# Side-chain edits in a nanobody against a GreA/GreB domain protein

The site studied here posed a problem of mixed chemistry. Hydrophobic side chains lay among acidic and basic ones across helices, loops and a short strand, so a binder had to cover nonpolar surface without burying unpaired charges. The target was a transcription elongation factor GreA/GreB C-terminal domain-containing protein from Spirochaetales, possibly represented by a single domain. All structures and binding changes were computed, and none was measured in the laboratory.

Target sequence: MVANLHLRDYVRLNMEYNIRTFNSHDIKRIRGFLDLATDSKKGERYKSLVRLKNDLAYADIVLPEEMPGNVVTMNSRIRIDNASSKGTEEITLVFPQEADYNQGKVSLLAPLGAALLGCRQGDTVTYIAPGGEVMVKIMEILYQPEANGDFTA

Starting nanobody (VHH) sequence: QVQLVESGGGSVQAGGSLRLSCAASGSTISIYRMGWYRQAPGKQRELVAAIFPDGKTYYADFVKGRFTISRDNAKNTVYLQMNSLKPEDTAVYYCKAQIPVEGLLIEIYDYWGQGTQVTVSS

A model of the two together, with the target as the first chain:
Amino acid sequence: MVANLHLRDYVRLNMEYNIRTFNSHDIKRIRGFLDLATDSKKGERYKSLVRLKNDLAYADIVLPEEMPGNVVTMNSRIRIDNASSKGTEEITLVFPQEADYNQGKVSLLAPLGAALLGCRQGDTVTYIAPGGEVMVKIMEILYQPEANGDFTA
Amino acid sequence: QVQLVESGGGSVQAGGSLRLSCAASGSTISIYRMGWYRQAPGKQRELVAAIFPDGKTYYADFVKGRFTISRDNAKNTVYLQMNSLKPEDTAVYYCKAQIPVEGLLIEIYDYWGQGTQVTVSS
Repeated sequence: MVANLHLRDYVRLNMEYNIRTFNSHDIKRIRGFLDLATDSKKGERYKSLVRLKNDLAYADIVLPEEMPGNVVTMNSRIRIDNASSKGTEEITLVFPQEADYNQGKVSLLAPLGAALLGCRQGDTVTYIAPGGEVMVKIMEILYQPEANGDFTA
Repeated sequence: QVQLVESGGGSVQAGGSLRLSCAASGSTISIYRMGWYRQAPGKQRELVAAIFPDGKTYYADFVKGRFTISRDNAKNTVYLQMNSLKPEDTAVYYCKAQIPVEGLLIEIYDYWGQGTQVTVSS
């Protein structure tokens, strides 16, 4: 295992062979939101969404009851470490209509949400923020609906 | 409906090689995302490698260049060449066919083979 990841190497690995995992119940709805959000849109601020949409073509689709417990899924609550800030934070990844800044509910359509969805605990991902590219490590999945028997979330 | 039959499993010493085959019938594999998965005792099933209709491939990190997935559309068969085998590779290996997300996902989910045992002794 390489002890240090250079940002360029990390981005190349994630972009070229980024296999994300989705449950079969959510995939159509996720694609629907991505298609609408990327329709006629261009520019750097949509890069995470376009990347997620492109990654969808190579995704591993599993039944909700077969979802590995270490995958970030819709309505998962996770702890992340933002390399450009101090400390860790907890977020819940939600569908757009449930987004709420004050409760840490991050939309799958936000750059951070689009970067995290379908990735695994221990992964490092990047997204574009106003101040530039940000690296985020997925430290822990605190709650995953699938692991707790909730296959309709 | 697709039927998948794995073969080529068996016992081998560490450092050895095996070639798994997944023969398909009932439909051509050219339209499917084909994958190899493995499940060791007491562990969850995990993706090992995948090959897509456009020919692109994916390999799990633990493979580290030791395994190669390939497809022969004329024989309707997918292969997994496994080199430099380690005791940690001991598992039942399964072949899976799945229509890619670009296609219609609602009515067709997954087709699985019955699995083939691979045992690597130290």

Residues were numbered sequentially along each chain, without an antibody numbering scheme. Every edit was made in the binder, and each trial was built on and compared with the current lead, initially the starting nanobody.

## CDR2 and CDR3 around the target's strand

Trial 1 combined p.Phe52Glu/p.Tyr109Ser. Binder Phe52, in CDR2, had rested against target Tyr58, while Tyr109 in CDR3 had no stable contact. With the pair in place, predicted binding fell, and the starting design was kept. The variant could not be placed reliably on the target. Exchanging an aromatic contact for a charge was a plausible cause, although the edits were not separated.

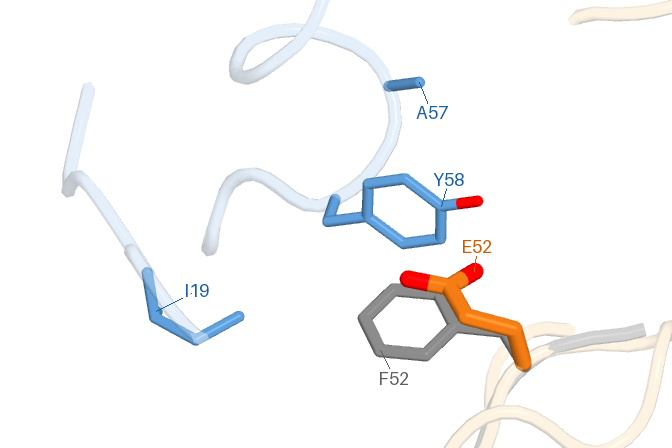
The p.Phe52Glu edit, overlaid on the earlier pose near target Ile19, Ala57 and Tyr58, with the old side chain in gray, the new one in orange and target residues in blue. Dashes in these pictures mark polar contacts in a single prediction; the text goes by what most predictions agree on, which may be fewer bonds.

Trial 2 made p.Phe52Tyr alone, at the same ring beside target Tyr58. Predicted binding to the target rose, and the variant became the current lead. Binder Tyr52 kept the packing and added a hydrogen bond to the backbone of target Tyr58. The hydroxyl probably supplied a polar anchor at no cost to the aromatic contact.

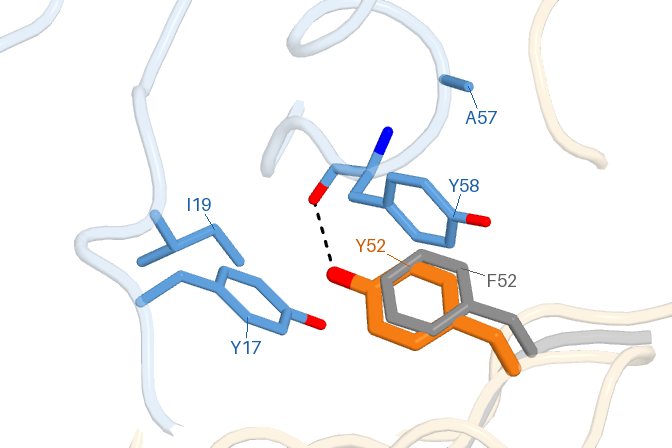
The p.Phe52Tyr edit with target Tyr17, Ile19, Ala57 and Tyr58.

Trial 3 introduced p.Gln98Glu/p.Val101Arg in CDR3. Binder Gln98 had hydrogen-bonded to the backbone of target Ile61, and Val101 had lain against that residue. The pair was predicted to impair binding severely and was discarded. No dependable binding pose emerged. Glutamate lacks glutamine's hydrogen-bond donor, and arginine brought charge to a nonpolar contact, so either could have been responsible.

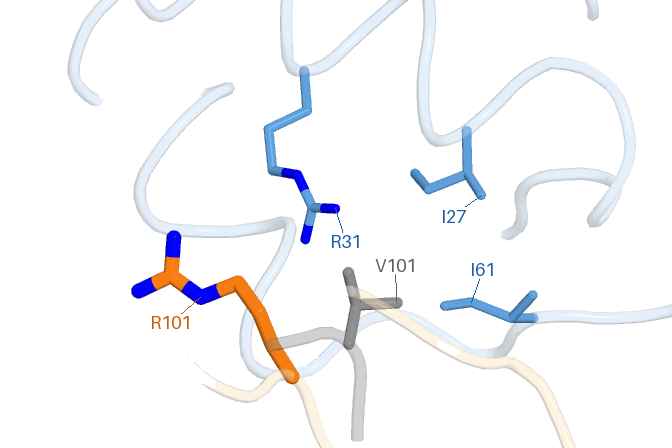
The p.Val101Arg edit, overlaid on the earlier pose near target Ile27, Arg31 and Ile61.

Trial 4 tested p.Gln98Phe, again replacing the amide bonded to the backbone of target Ile61. With this edit in place, predicted binding fell sharply, and the current lead was retained. The position of the binder became uncertain. Neither phenylalanine nor the earlier glutamate could donate a side-chain hydrogen bond, which suggested that the target's strand needed the amide here.

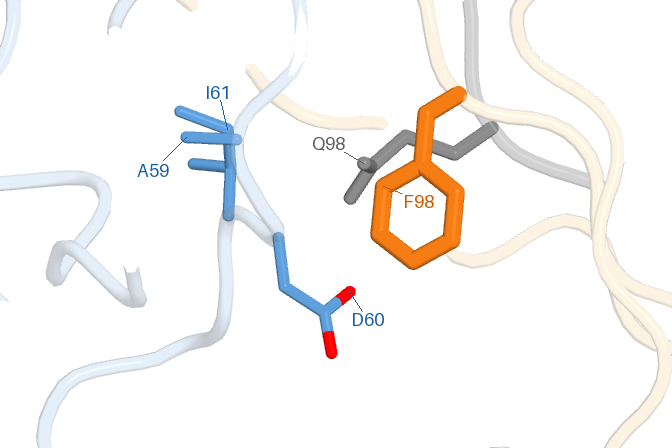
The p.Gln98Phe edit with target Ala59, Asp60 and Ile61.

Trial 5 applied p.Lys96Ser to the CDR3 lysine that formed a salt bridge with target Asp60. Modelled binding dropped steeply, and the edit was rejected. No well-defined complex was obtained. Serine is short and neutral, and probably left the carboxylate without an important counter-charge.

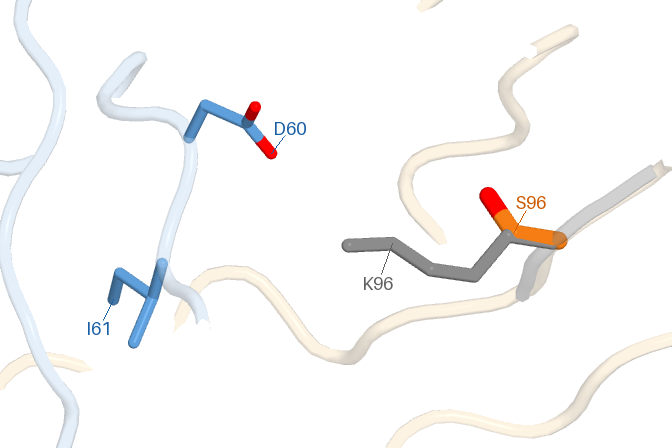
The p.Lys96Ser edit, overlaid on the earlier pose near target Asp60 and Ile61.

Trial 6 paired p.Tyr52Asp/p.Gly103Lys. Binder Tyr52 had both packed against and hydrogen-bonded to target Tyr58, and the backbone of Gly103 in CDR3 had bonded to target Arg31. The pair was predicted to impair binding greatly and was not kept. The variant had no reliable pose. Loss of the ring, a positive charge near Arg31, or reduced loop flexibility could each have contributed.

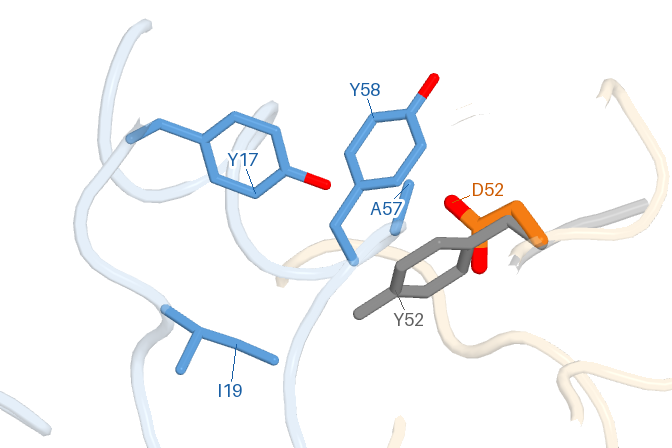
The p.Tyr52Asp edit, overlaid on the earlier pose near target Tyr17, Ile19, Ala57 and Tyr58.

## The later CDR3 positions and CDR2

Trial 7 reversed a charge in CDR3 with p.Asp110Arg. Binder Asp110 had sat close to the similarly charged target Glu66. With arginine in place, predicted binding rose, and this design became the current lead. Arg110 formed a salt bridge with Glu66 and lay along target Ile61, Val62 and Leu63, while binder Gln98 gained a hydrogen bond to the backbone of target Ala59. The edit probably turned repulsion into attraction, with the long side chain also covering nonpolar surface.

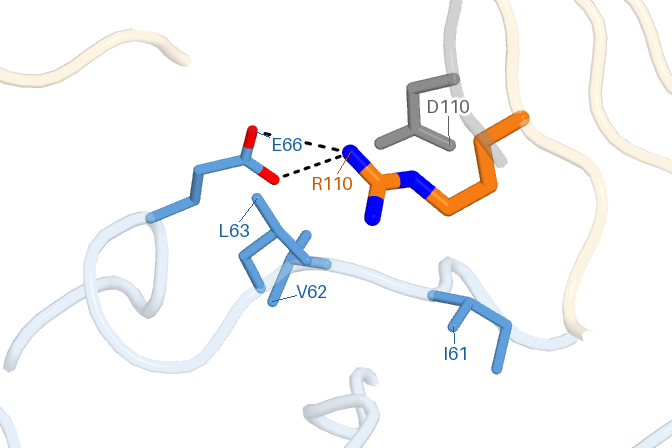
The p.Asp110Arg edit with target Ile61, Val62, Leu63 and Glu66.

Trial 8 placed p.Tyr59Pro in CDR2, where the tyrosine had only grazed target Asn14. Computed binding dropped, and the edit was discarded. Pro59 brushed target Tyr17, and the pose shifted. Despite some new packing, binder Asp61 approached the acidic target Glu16, and the Gln98 bond to target Ala59 was lost along with hydrophobic contacts from binder Val101 and Ile108. Proline restricts the backbone and lacks an amide hydrogen, so it may have distorted the segment supporting CDR2.

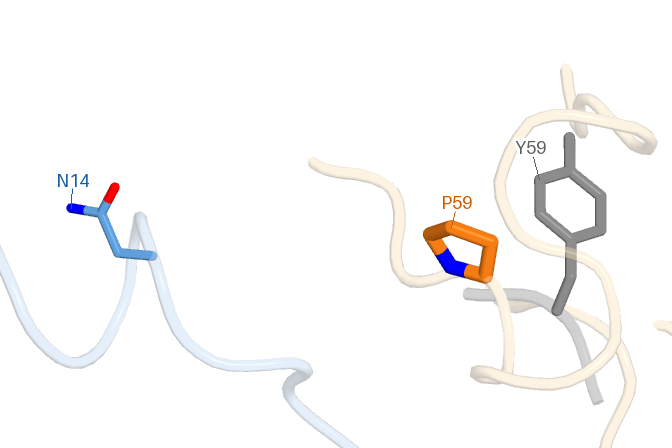
The p.Tyr59Pro edit with target Asn14.

Trial 9 tested p.Ile108Phe at a CDR3 residue nestled against target Ile27 and Ile61. The edit made little difference to predicted binding, and isoleucine was retained. Phe108 met Ile61 only lightly, and binder Arg110 lost its packing there. The ring appeared to be tolerated without adding useful contact.

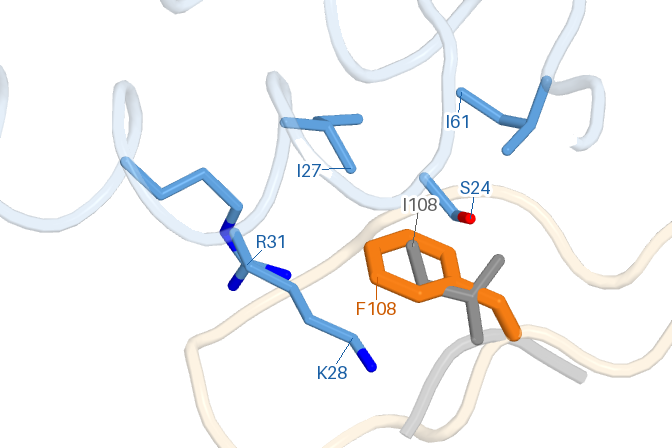
The p.Ile108Phe edit with target Ser24, Ile27, Lys28, Arg31 and Ile61.

Trial 10 combined p.Leu105Ser/p.Ile106Tyr in CDR3. Binder Leu105 had made slight contact with target Arg31, and the backbone of Ile106 had hydrogen-bonded to it. With both edits in place, predicted binding stayed about level, and the current lead stood. Ser105 had no stable partner, Tyr106 skimmed target Lys28, and binder Val101 lost contact with target Leu56. These positions seemed permissive, although opposing effects could not be excluded.

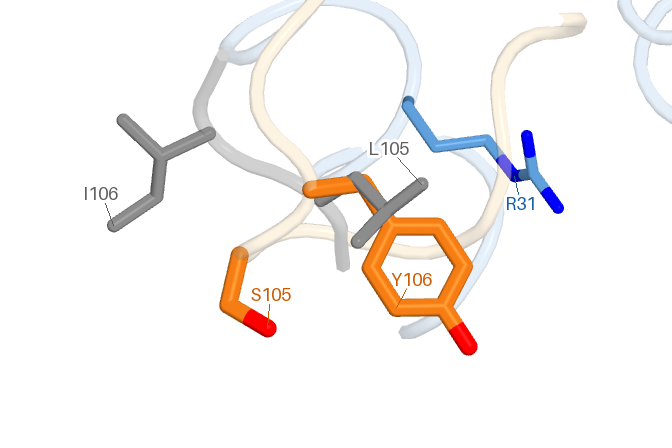
The p.Leu105Ser/p.Ile106Tyr edits with target Arg31.

Trial 11 introduced p.Tyr52Glu/p.Ile108Val. Binder Tyr52 had contacted target Met15 and Tyr58 and bonded to the latter's backbone, while Ile108 had touched target Ile27 and Ile61. Modelled binding dropped sharply, and neither edit was kept. No trustworthy pose was found. Every variant with an acid at position 52 had fared poorly, consistent with a need for the ring, but each carried a second edit, and the smaller valine may also have mattered here.

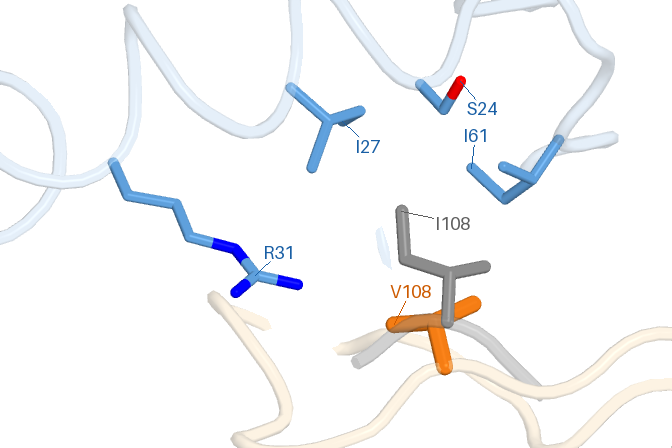
The p.Ile108Val edit, overlaid on the earlier pose near target Ser24, Ile27, Arg31 and Ile61.

## The CDR3 tip and CDR1

Trial 12 made p.Pro100Leu/p.Glu102Tyr. Binder Pro100 had only just reached target Ala57, and Glu102 had no persistent contact in the current lead. The pair was predicted to improve binding and was carried forward. Leu100 settled against target Leu56 and Ile61, contacts that binder Val101 gave up. Tyr102 lay against target Arg31 and Leu56 and hydrogen-bonded to Arg31, as did the backbone of binder Gly103. The loop appeared to cover the helices more fully, though neither edit could be credited alone.

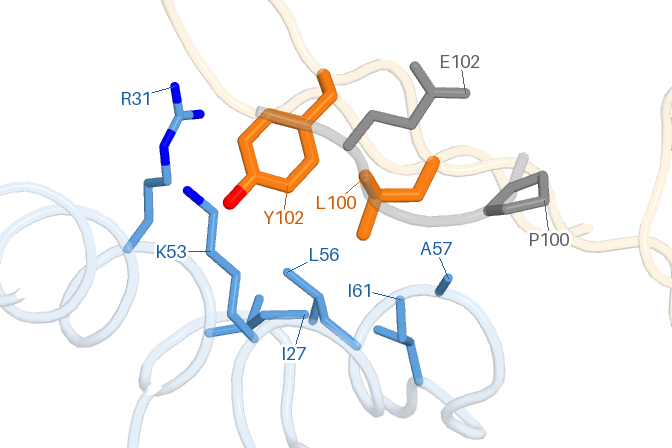
The p.Pro100Leu/p.Glu102Tyr edits with target Ile27, Arg31, Lys53, Leu56, Ala57 and Ile61.

Trial 13 applied p.Ile31Asp to a CDR1 residue with no lasting target contact. With the edit in place, predicted binding stayed about level, and the current lead was unchanged. Asp31 also found no partner, so its charge probably remained in solvent.

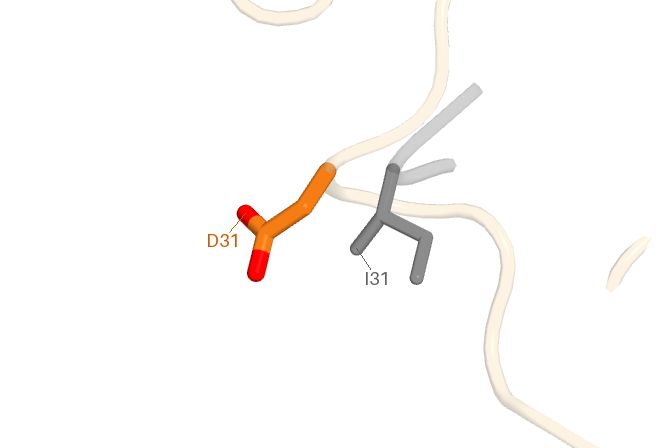
The p.Ile31Asp edit, with no target residue close enough to be drawn.

Trial 14 tested p.Thr28Ser, also at a CDR1 position without stable target contact. Computed binding dropped, and threonine was retained. Ser28 likewise stayed clear of the target, yet binder Leu100 and Tyr102 lost contact with target Leu56, and Gly103 lost its bond to target Arg31. The local contacts did not explain these changes in CDR3.

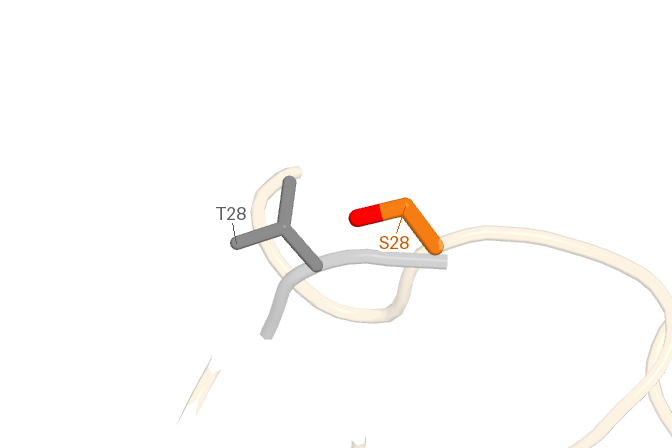
The p.Thr28Ser edit, with no target residue near enough to be shown.

Trial 15 paired p.Tyr102Trp/p.Ile106Val. Binder Tyr102 had hydrogen-bonded to target Arg31 and rested against it and Leu56, while Ile106 had also leaned on Arg31. The pair was predicted to improve binding and gave the new current lead. Trp102 contacted target Arg31, Leu34, Lys53 and Leu56 and formed a hydrogen bond with Asp35. Val106 lay against target Lys28 and Arg31. The broader indole, with its NH donor, plausibly suited this mixed surface, but its effect was not isolated from that of the valine.

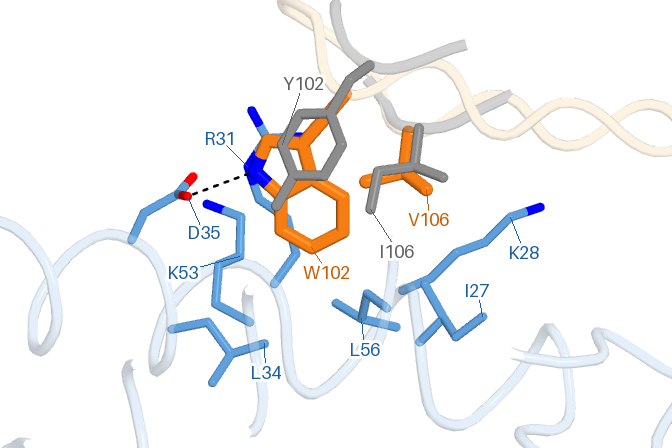
The p.Tyr102Trp/p.Ile106Val edits with target Lys28, Arg31, Leu34, Asp35, Lys53 and Leu56.

## Contacts with target Asp60, Arg31 and Ile19

Trial 16 combined p.Arg33Val/p.Gly103Met. Binder Arg33, in CDR1, had packed against and formed a salt bridge with target Asp60, and had bonded to the backbone of target Ala59. The Gly103 backbone had bonded to target Arg31. With the pair in place, predicted binding fell steeply, and both edits were rejected. The binder could no longer be positioned reliably. Valine could not replace arginine's polar interactions, and a side chain at position 103 may have strained the loop, but the two effects were not separable.

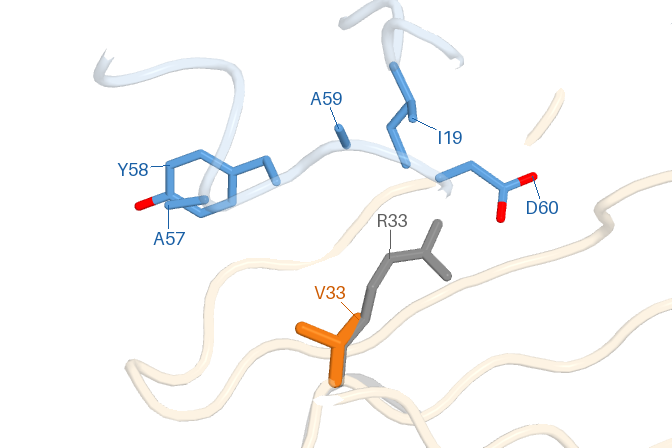
The p.Arg33Val edit with target Ile19, Ala57, Tyr58, Ala59 and Asp60.

Trial 17 made p.Tyr58Asn in the binder's CDR2, where the ring had rested on target Ile19. Modelled binding dropped sharply, and the tyrosine was kept. Asn58 still touched Ile19, and binder Arg110 gained a bond to the backbone of target Ile61. However, binder Asp54 lost its hydrogen bond to target Tyr58, Trp102 lost its bond to target Asp35, and Val106 left target Lys28. The small polar side chain probably covered Ile19 less well and loosened the wider interface.

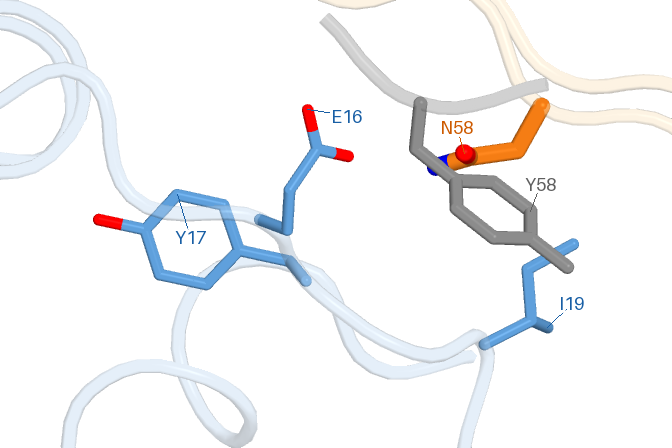
The binder's p.Tyr58Asn edit with target Glu16, Tyr17 and Ile19.

## The assembled interface

The best design was the one from trial 15, which differed from the start by p.Phe52Tyr/p.Pro100Leu/p.Glu102Trp/p.Ile106Val/p.Asp110Arg. It was predicted to bind far better than the starting nanobody, and its interface was modelled with confidence.

Final sequence: QVQLVESGGGSVQAGGSLRLSCAASGSTISIYRMGWYRQAPGKQRELVAAIYPDGKTYYADFVKGRFTISRDNAKNTVYLQMNSLKPEDTAVYYCKAQILVWGLLVEIYRYWGQGTQVTVSS

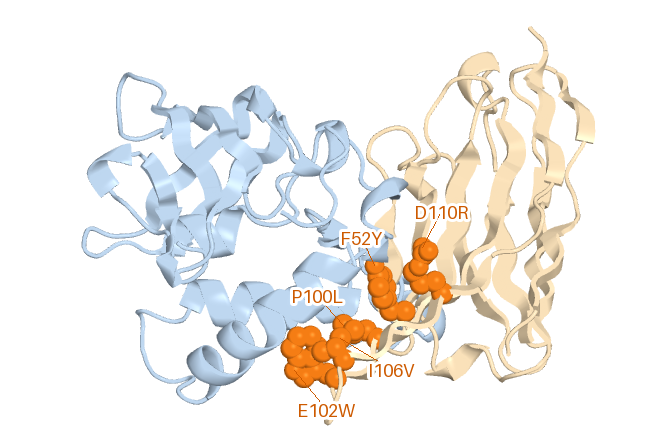
The whole final complex, with the target in pale blue, the binder in pale orange and the side chains that differ from the start as orange spheres.

The predictions favored a polar core around the target's strand. Binder Arg33 and Lys96 supplied positive charge to target Asp60, supported by a hydrogen bond from framework Tyr37, while the Gln98 amide engaged the backbone of target Ala59 and Ile61. Further along, a long basic side chain at binder position 110 paired with target Glu66 and covered the neighboring hydrophobic residues.

Around this core, the predictions favored aromatic and aliphatic cover. Tyrosine at binder position 52 engaged target Tyr58, assisted by binder Asp54 and Lys56, and tyrosine at binder position 58 covered target Ile19. In CDR3, a large aromatic donor at position 102 spanned the helices, with aliphatic residues at 100, 106 and 108 against target Ile61, Lys28, Arg31 and Ile27. Positions 100, 102 and 106 were supported only by paired edits.

The predictions argued against removing the Lys96 charge, the Gln98 amide or the binder's Tyr58 ring, and against an acid at 110, proline at 59 or serine at 28. Acids at 52, arginine at 101 and replacement of Arg33 or Gly103 also appeared best avoided, although each was tested only alongside another edit.